Designing a nanobody against a 14-3-3 beta protein

The starting design is a nanobody (VHH) of 112 residues, set against a mostly helical surface of its target. That target is tyrosine 3-monooxygenase/tryptophan 5-monooxygenase activation protein, beta polypeptide b, a 14-3-3 protein from jawed vertebrates, and the sequence used may be only one domain of it.

Target: MDIECDLVQKAKLAEQAERYDDMAAAMKAVTEGGVELSNEERNLLSVAFKNVVGARRSSWRVISSIEQKTEGNEKKQQMAREYREKIETELQDICNDVLVSALLSLHLLNLL

Starting design: EVQLVESGGGLVQAGGSLRLSCVASGIKLHYSPLAWYRQPPGNERDWVATISKTQIEYADSVKGRFTVSRDNAKNTLYLQMNSLEPEDTATYYCWDMIFDIWGQGTLVTVSS

Every structure here, and every gain, loss or lack of change in binding, is estimated by computation rather than measured. Numbering runs sequentially along each chain and follows no antibody scheme. Residues belong to the binder unless marked as the target's.

In CDR3, Met97 lies against target Phe49, Cys95 and Leu99, and Ile98 against target Leu91, Gln92 and Cys95. Both make backbone hydrogen bonds to target Arg57, while Phe99 rests on target Trp60. Tyr31 of CDR1 and Lys53 of CDR2 make backbone hydrogen bonds to target Asn96. Pro33 meets target Cys95, Asn96 and Val100, and Gln55 reaches target Leu104. Trp95 touches target Leu112, and the framework residues Tyr37 and Trp47 engage target Leu109.

Each step modifies the best design so far, called the reference, and is compared with it.

1. Pro33 to Asp replaces the CDR1 ring that sits against target Cys95, Asn96 and Val100. The substitution is predicted to impair binding and is dropped. Aspartate still touches target Cys95 and hydrogen-bonds to the backbone of target Asn96, but loses target Val100. The new bond probably cannot repay the loss of a rigid, nonpolar ring and the cost of partly burying a charge.

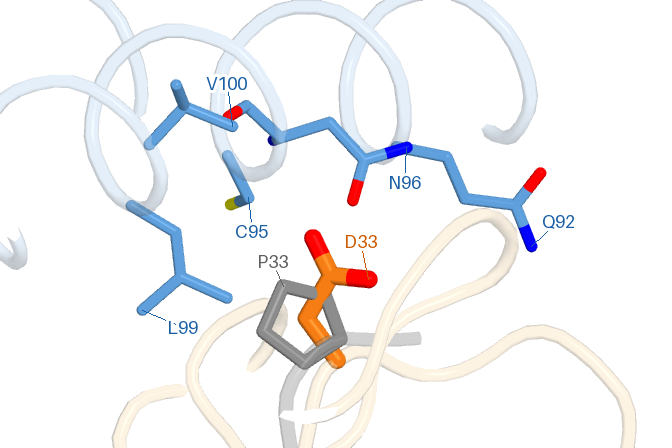
Pro33 to Asp near target Cys95, Asn96 and Val100, with the old side chain gray, the new one orange and target residues blue, as in all the close-ups. Each close-up shows one of several predicted models, with close polar atoms joined by dashes; only those that persist from model to model count as bonds in the text.

2. Thr54 to Val alters a CDR2 residue that has no lasting contact with the target. Predicted binding is essentially unchanged, so threonine stays. Valine does reach target Val100, but so small a nonpolar contact seems to add little.

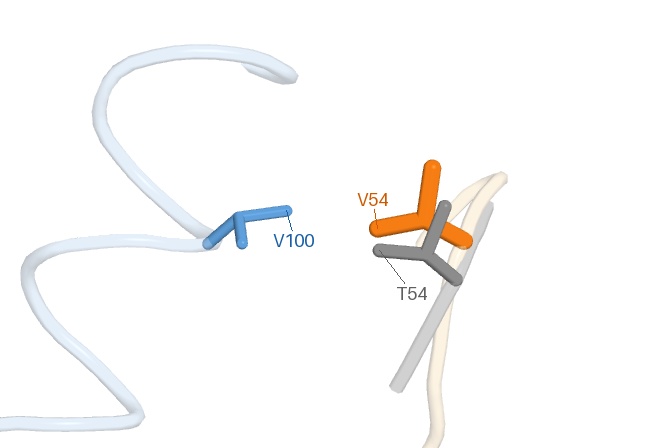
Thr54 to Val beside target Val100.

3. Pro33 to Arg puts a long, positive side chain where the ring meets target Cys95, Asn96 and Val100. This variant is predicted to bind far more weakly and is discarded. Its placement on the target is too uncertain for contacts to be read. Arginine may simply be unable to fit the space that proline occupies.

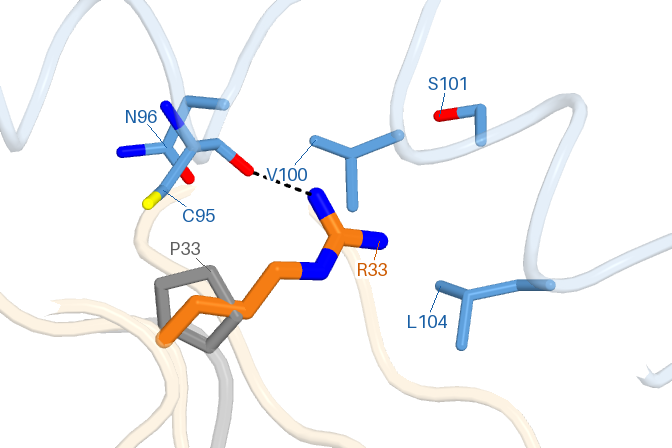
Pro33 to Arg with target Cys95, Asn96, Val100, Ser101 and Leu104.

4. Gln55 to Gly removes the CDR2 side chain that leans on target Leu104. The prediction hardly moves, and the reference stands. Glycine makes no sustained contact with the target, which suggests that the glutamine contact is worth little.

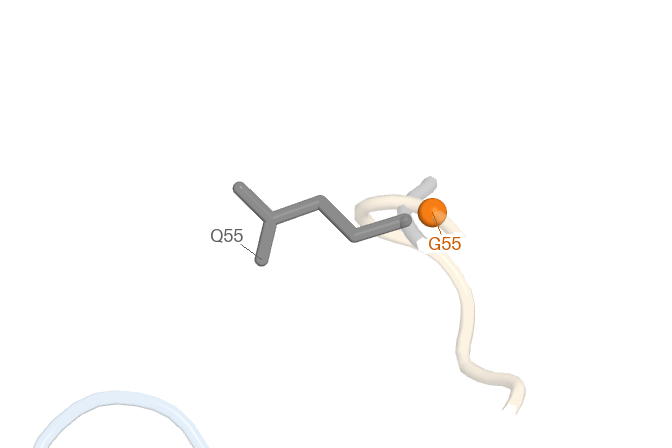
Gln55 to Gly, with the old binder laid onto the new pose and no target residue near enough to draw.

5. Thr54 to Tyr places an aromatic ring where threonine has no regular partner on the target. The substitution is predicted to improve binding, and the variant becomes the reference. Tyrosine lies against target Asn96 and Val100. Elsewhere, Pro33 gains target Leu99, while Tyr37 loses its hydrogen bond to the backbone of target Leu109. Since valine also reaches target Val100 without benefit, the likely advantage is a broad ring that covers neighboring turns of the helix.

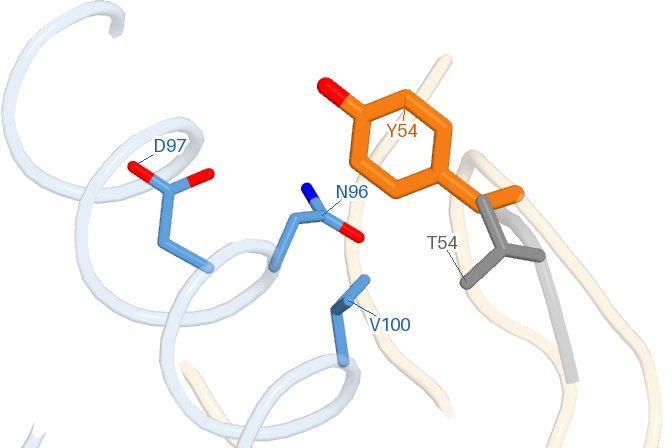
Thr54 to Tyr with target Asn96, Asp97 and Val100.

6. Pro33 to Val exchanges the ring, now touching target Cys95, Asn96 and Leu99, for a branched side chain of similar size. Binding is predicted to be severely impaired, so proline remains. Valine keeps target Cys95 and Leu99 but loses target Asn96, and Tyr31 picks up target Gln92. Nonpolar character alone is apparently insufficient here. Proline's particular shape, or its restraint of the CDR1 backbone, probably matters.

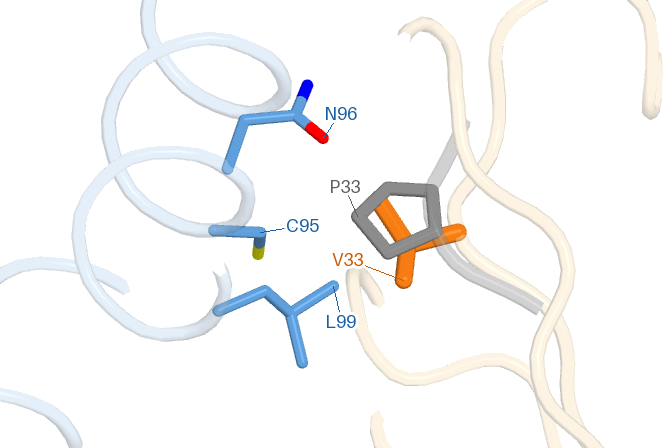
Pro33 to Val with target Cys95, Asn96 and Leu99.

7. Pro33 to Thr comes together with Thr50 to Leu. The proline contacts target Cys95, Asn96 and Leu99, whereas Thr50 in CDR2 only grazes target Leu99 and Leu109. The variant is predicted to bind more weakly, and neither substitution is kept. Leu50 settles against target Leu99 and Leu104, and Asp100 against target Arg57, but Thr33 merely brushes proline's former partners. Tyr31 and Lys53 both lose their backbone hydrogen bonds to target Asn96. That loosening may outweigh the added packing, though the effects of the two substitutions cannot be separated.

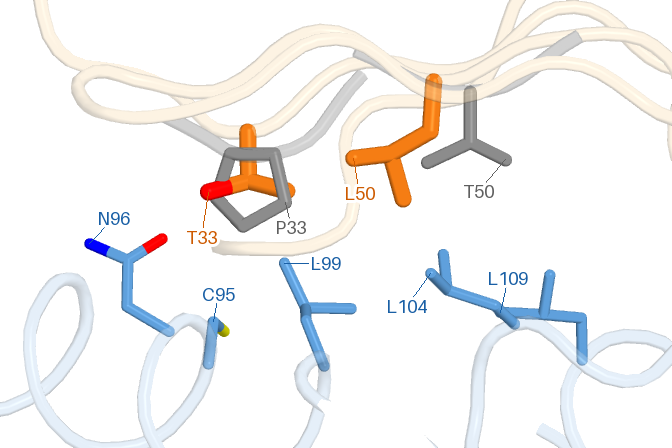
Pro33 to Thr and Thr50 to Leu with target Cys95, Asn96, Leu99, Leu104 and Leu109.

8. Asp100 to Gly strips away a CDR3 carboxylate that makes only glancing contact with target Arg57 and Leu112. The resulting design is predicted to bind more tightly and takes over as the reference. Glycine remains at the fringe of target Arg57 and adds no contact, so the contacts do not explain the gain. Greater backbone freedom might help the loop in this particular sequence.

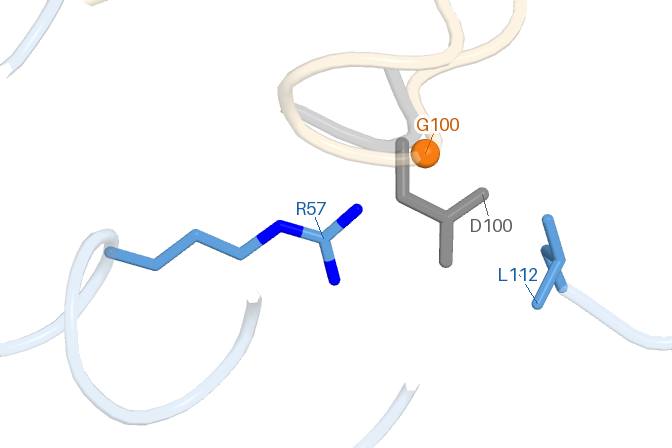
Asp100 to Gly with target Arg57 and Leu112.

9. Ile98 to Tyr enlarges the CDR3 residue that nestles against target Leu91, Gln92 and Cys95 and bonds through its backbone to target Arg57. This is predicted to impair binding greatly, and isoleucine is retained. Tyrosine preserves all those contacts, but Pro33 loses target Asn96 and Met97 loses target Leu112. The site may be closely matched to isoleucine's shape, so that a different side chain shifts other parts of the interface.

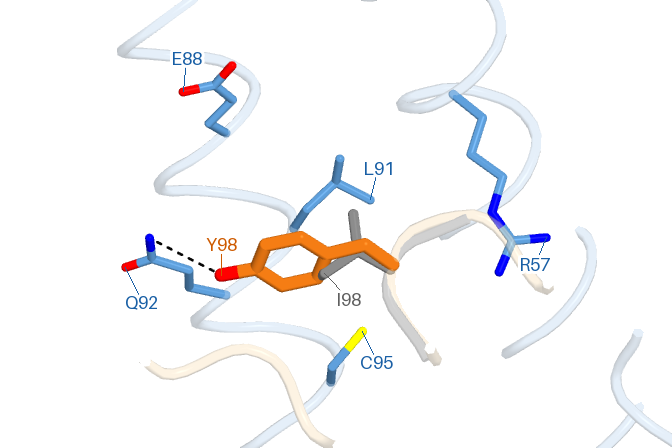
Ile98 to Tyr with target Arg57, Glu88, Leu91, Gln92 and Cys95.

10. Tyr31 to Asn and Phe99 to Leu replace two aromatic residues with smaller ones. Tyr31 makes a backbone hydrogen bond to target Asn96, and Phe99 lies against target Arg57 and Trp60. Together the substitutions are predicted to improve binding, and both enter the reference. Asn31 keeps the backbone bond, and the binder's Leu99 keeps target Trp60 while leaving target Arg57. Ser32 gains target Gln92, and Pro33 gives up target Cys95 and Leu99. The smaller residues may let the loops seat differently, but neither can be credited alone.

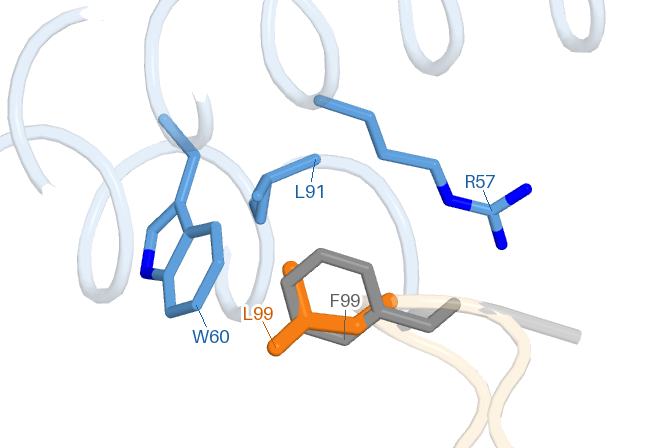
Phe99 to Leu with target Arg57, Trp60 and Leu91.

11. Pro33 to Ala is paired with Ser52 to Met. Proline now rests on target Asn96, while Ser52 of CDR2 just skims target Asn96 and Leu99. The design is predicted to bind much more weakly and is set aside. Methionine reaches target Leu99 and Val100, but alanine makes only faint contact with target Cys95 and Leu99. Ser32 loses target Gln92, and Tyr54 loses target Asn96 and Val100. Methionine may displace the tyrosine, the missing proline may loosen CDR1, or both.

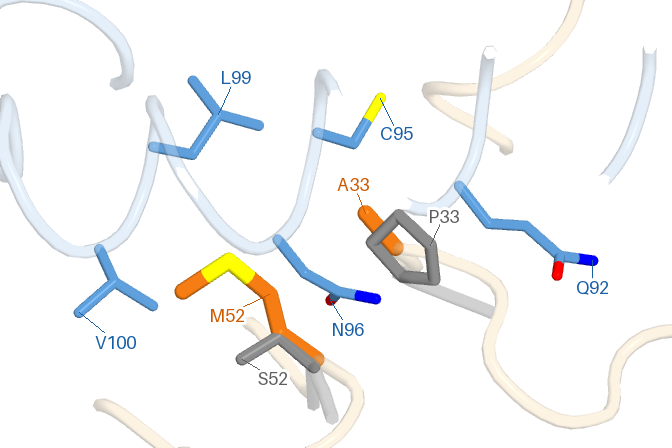
Pro33 to Ala and Ser52 to Met with target Gln92, Cys95, Asn96, Leu99 and Val100.

12. Gly100 to Asp restores the original residue where glycine lightly touches target Arg57. Predicted binding stays about level, and the reference keeps glycine. Aspartate is just as marginal against target Arg57, and Pro33 gains target Gln92. The reversal does not mirror step 8, so any advantage of glycine may depend on its surroundings, which now include Asn31 and the binder's adjacent Leu99.

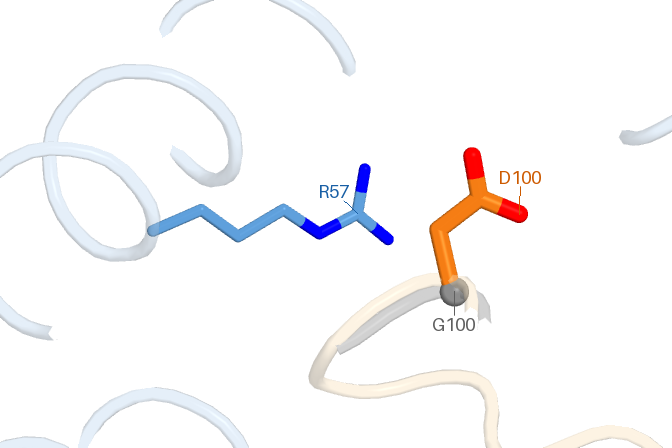
Gly100 to Asp beside target Arg57.

13. Lys53 to Gly removes the side chain of a CDR2 residue that both presses against target Asn96 and makes a backbone hydrogen bond to it. The substitution is predicted to impair binding sharply, so lysine stays. Glycine holds neither interaction. Ser52 forms a hydrogen bond to target Asn96 and Pro33 moves from that residue to target Cys95, while His30 and Ser32 lose their hold on target Gln92. A backbone bond can depend on the side chain: flexible glycine probably fails to keep the loop in position.

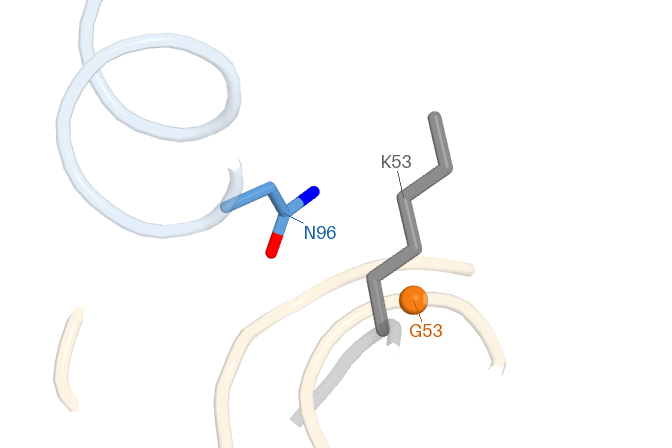
Lys53 to Gly beside target Asn96.

14. Glu57 to Thr shortens and neutralizes a CDR2 residue that scarcely reaches target Leu104. No appreciable change in binding is predicted, and the substitution is not carried forward. Threonine has no persistent target contact, although Pro33 gains target Gln92 and Cys95. Position 57 of the binder appears to be peripheral.

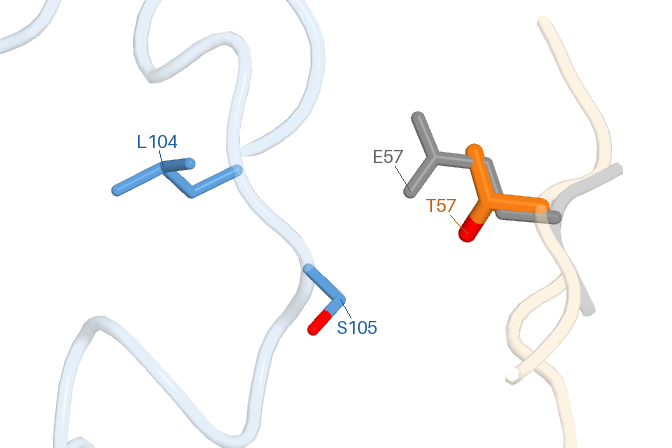
Glu57 to Thr with target Leu104 and Ser105.

15. Ser52 to Gly deletes a small side chain in slight contact with target Asn96 and Leu99. The variant is predicted to bind about as tightly as the reference, which stays in place. Glycine grazes the same residues. Pro33 gains target Gln92 and Cys95 and Thr50 gains target Leu99, while Tyr54 loses target Asn96. The serine hydroxyl seems dispensable.

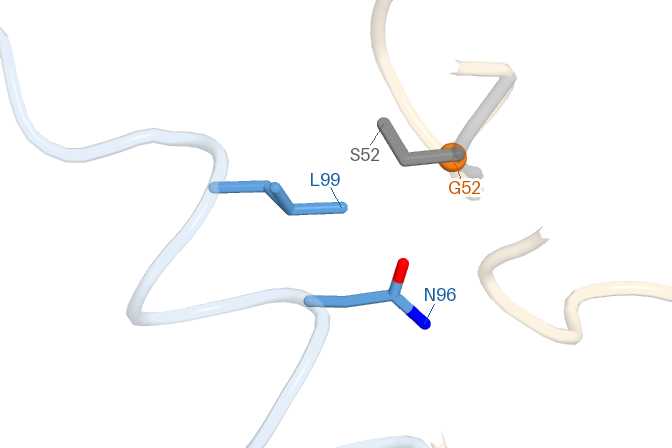
Ser52 to Gly with target Asn96 and Leu99.

16. Glu57 to Asn puts a neutral amide in place of the carboxylate at the edge of target Leu104. The predicted effect on binding is negligible, and glutamate remains. Like threonine, asparagine finds no stable partner, and Pro33 again gains target Gln92 and Cys95. Both results suggest that the charge at this position matters little.

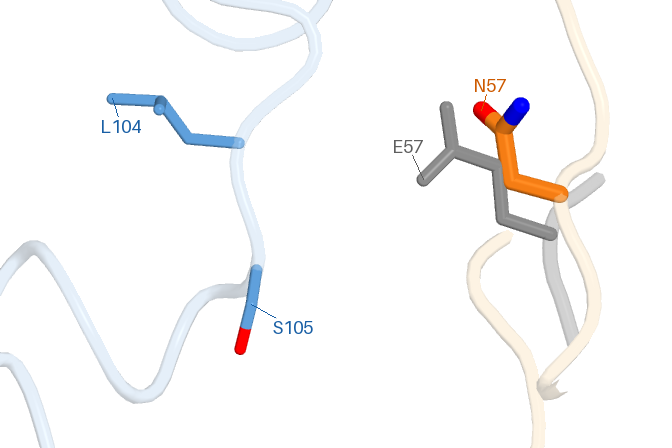
Glu57 to Asn with target Leu104 and Ser105.

17. Ser52 to Glu brings a longer, charged side chain to where serine brushes target Asn96 and Leu99. With it, the nanobody is predicted to bind far more weakly, so serine is kept. Glutamate lies against target Leu99, and Pro33 gains target Cys95 and Leu99, but Ser32 loses target Gln92 and Tyr54 loses target Asn96. A carboxylate beside leucine is likely to be costly. Crowding is also plausible, since glycine is tolerated and the methionine variant, albeit with a second substitution, fares poorly.

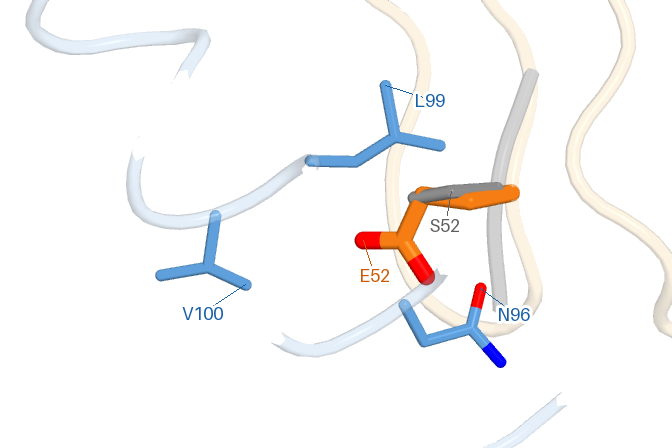
Ser52 to Glu with target Asn96, Leu99 and Val100.

18. Ile98 to Leu and Leu99 to Ile swap neighboring isomers in CDR3. Ile98 touches target Leu91 and Gln92 and bonds through its backbone to target Arg57, while the binder's Leu99 rests on target Trp60. The swap is predicted to impair binding heavily and is rejected. Those local contacts survive, Leu98 adds target Glu88, and Pro33 and Thr50 gain packing around target Leu99. However, His30 and Asn31 lose their backbone hydrogen bonds to target Gln92 and Asn96, respectively, and Ser32 leaves target Gln92. Altered branching at either position may shift the binder enough to unseat CDR1.

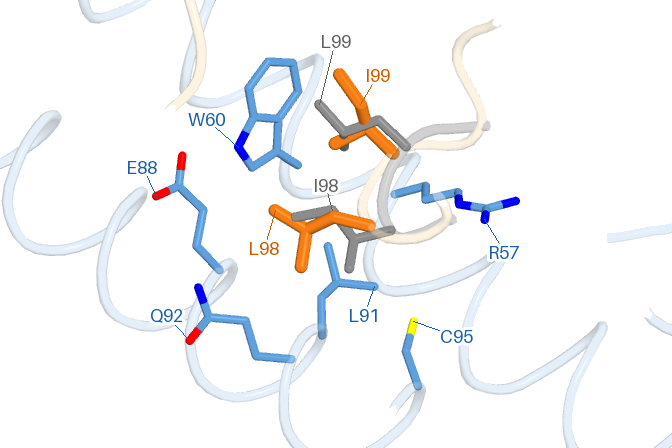
Ile98 to Leu and Leu99 to Ile with target Arg57, Trp60, Glu88, Leu91, Gln92 and Cys95.

The best design overall is the reference established in step 10. It carries Tyr31 to Asn, Thr54 to Tyr, Phe99 to Leu and Asp100 to Gly. It is predicted to bind far more tightly than the starting design, and its interface is modelled with confidence.

Final design: EVQLVESGGGLVQAGGSLRLSCVASGIKLHNSPLAWYRQPPGNERDWVATISKYQIEYADSVKGRFTVSRDNAKNTLYLQMNSLEPEDTATYYCWDMILGIWGQGTLVTVSS

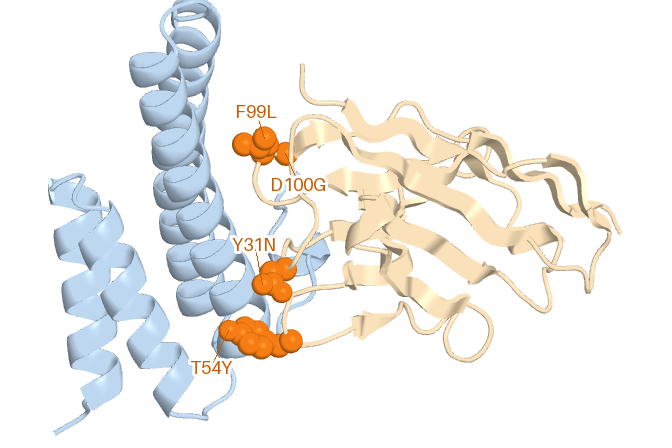
The whole final complex, with the target pale blue, the binder pale orange and the side chains that differ from the start as orange spheres.

The predictions favor a binder that holds the target helix bearing Gln92, Asn96 and Val100 through backbone hydrogen bonds and closely fitted side chains. His30, Asn31 and Lys53 supply those bonds. The preferred residues around them are proline at 33, something small at 52, lysine over glycine at 53, and the broad ring of tyrosine at 54.

In CDR3, the predictions favor keeping isoleucine at 98 beside Met97, which is never varied. Both make nonpolar contacts and backbone bonds to target Arg57. Leucine at 99 suits target Trp60, at least in company with Asn31, and glycine at 100 is helpful or neutral depending on context. Binder positions 55 and 57 tolerate the substitutions tried.

The changes to avoid, on these predictions, are replacing Pro33, putting a long or negatively charged side chain at 52, placing glycine at 53 and reshaping the side chains around 98. A new local contact is seldom predicted to pay when the hold on target Gln92 and Asn96 loosens with it.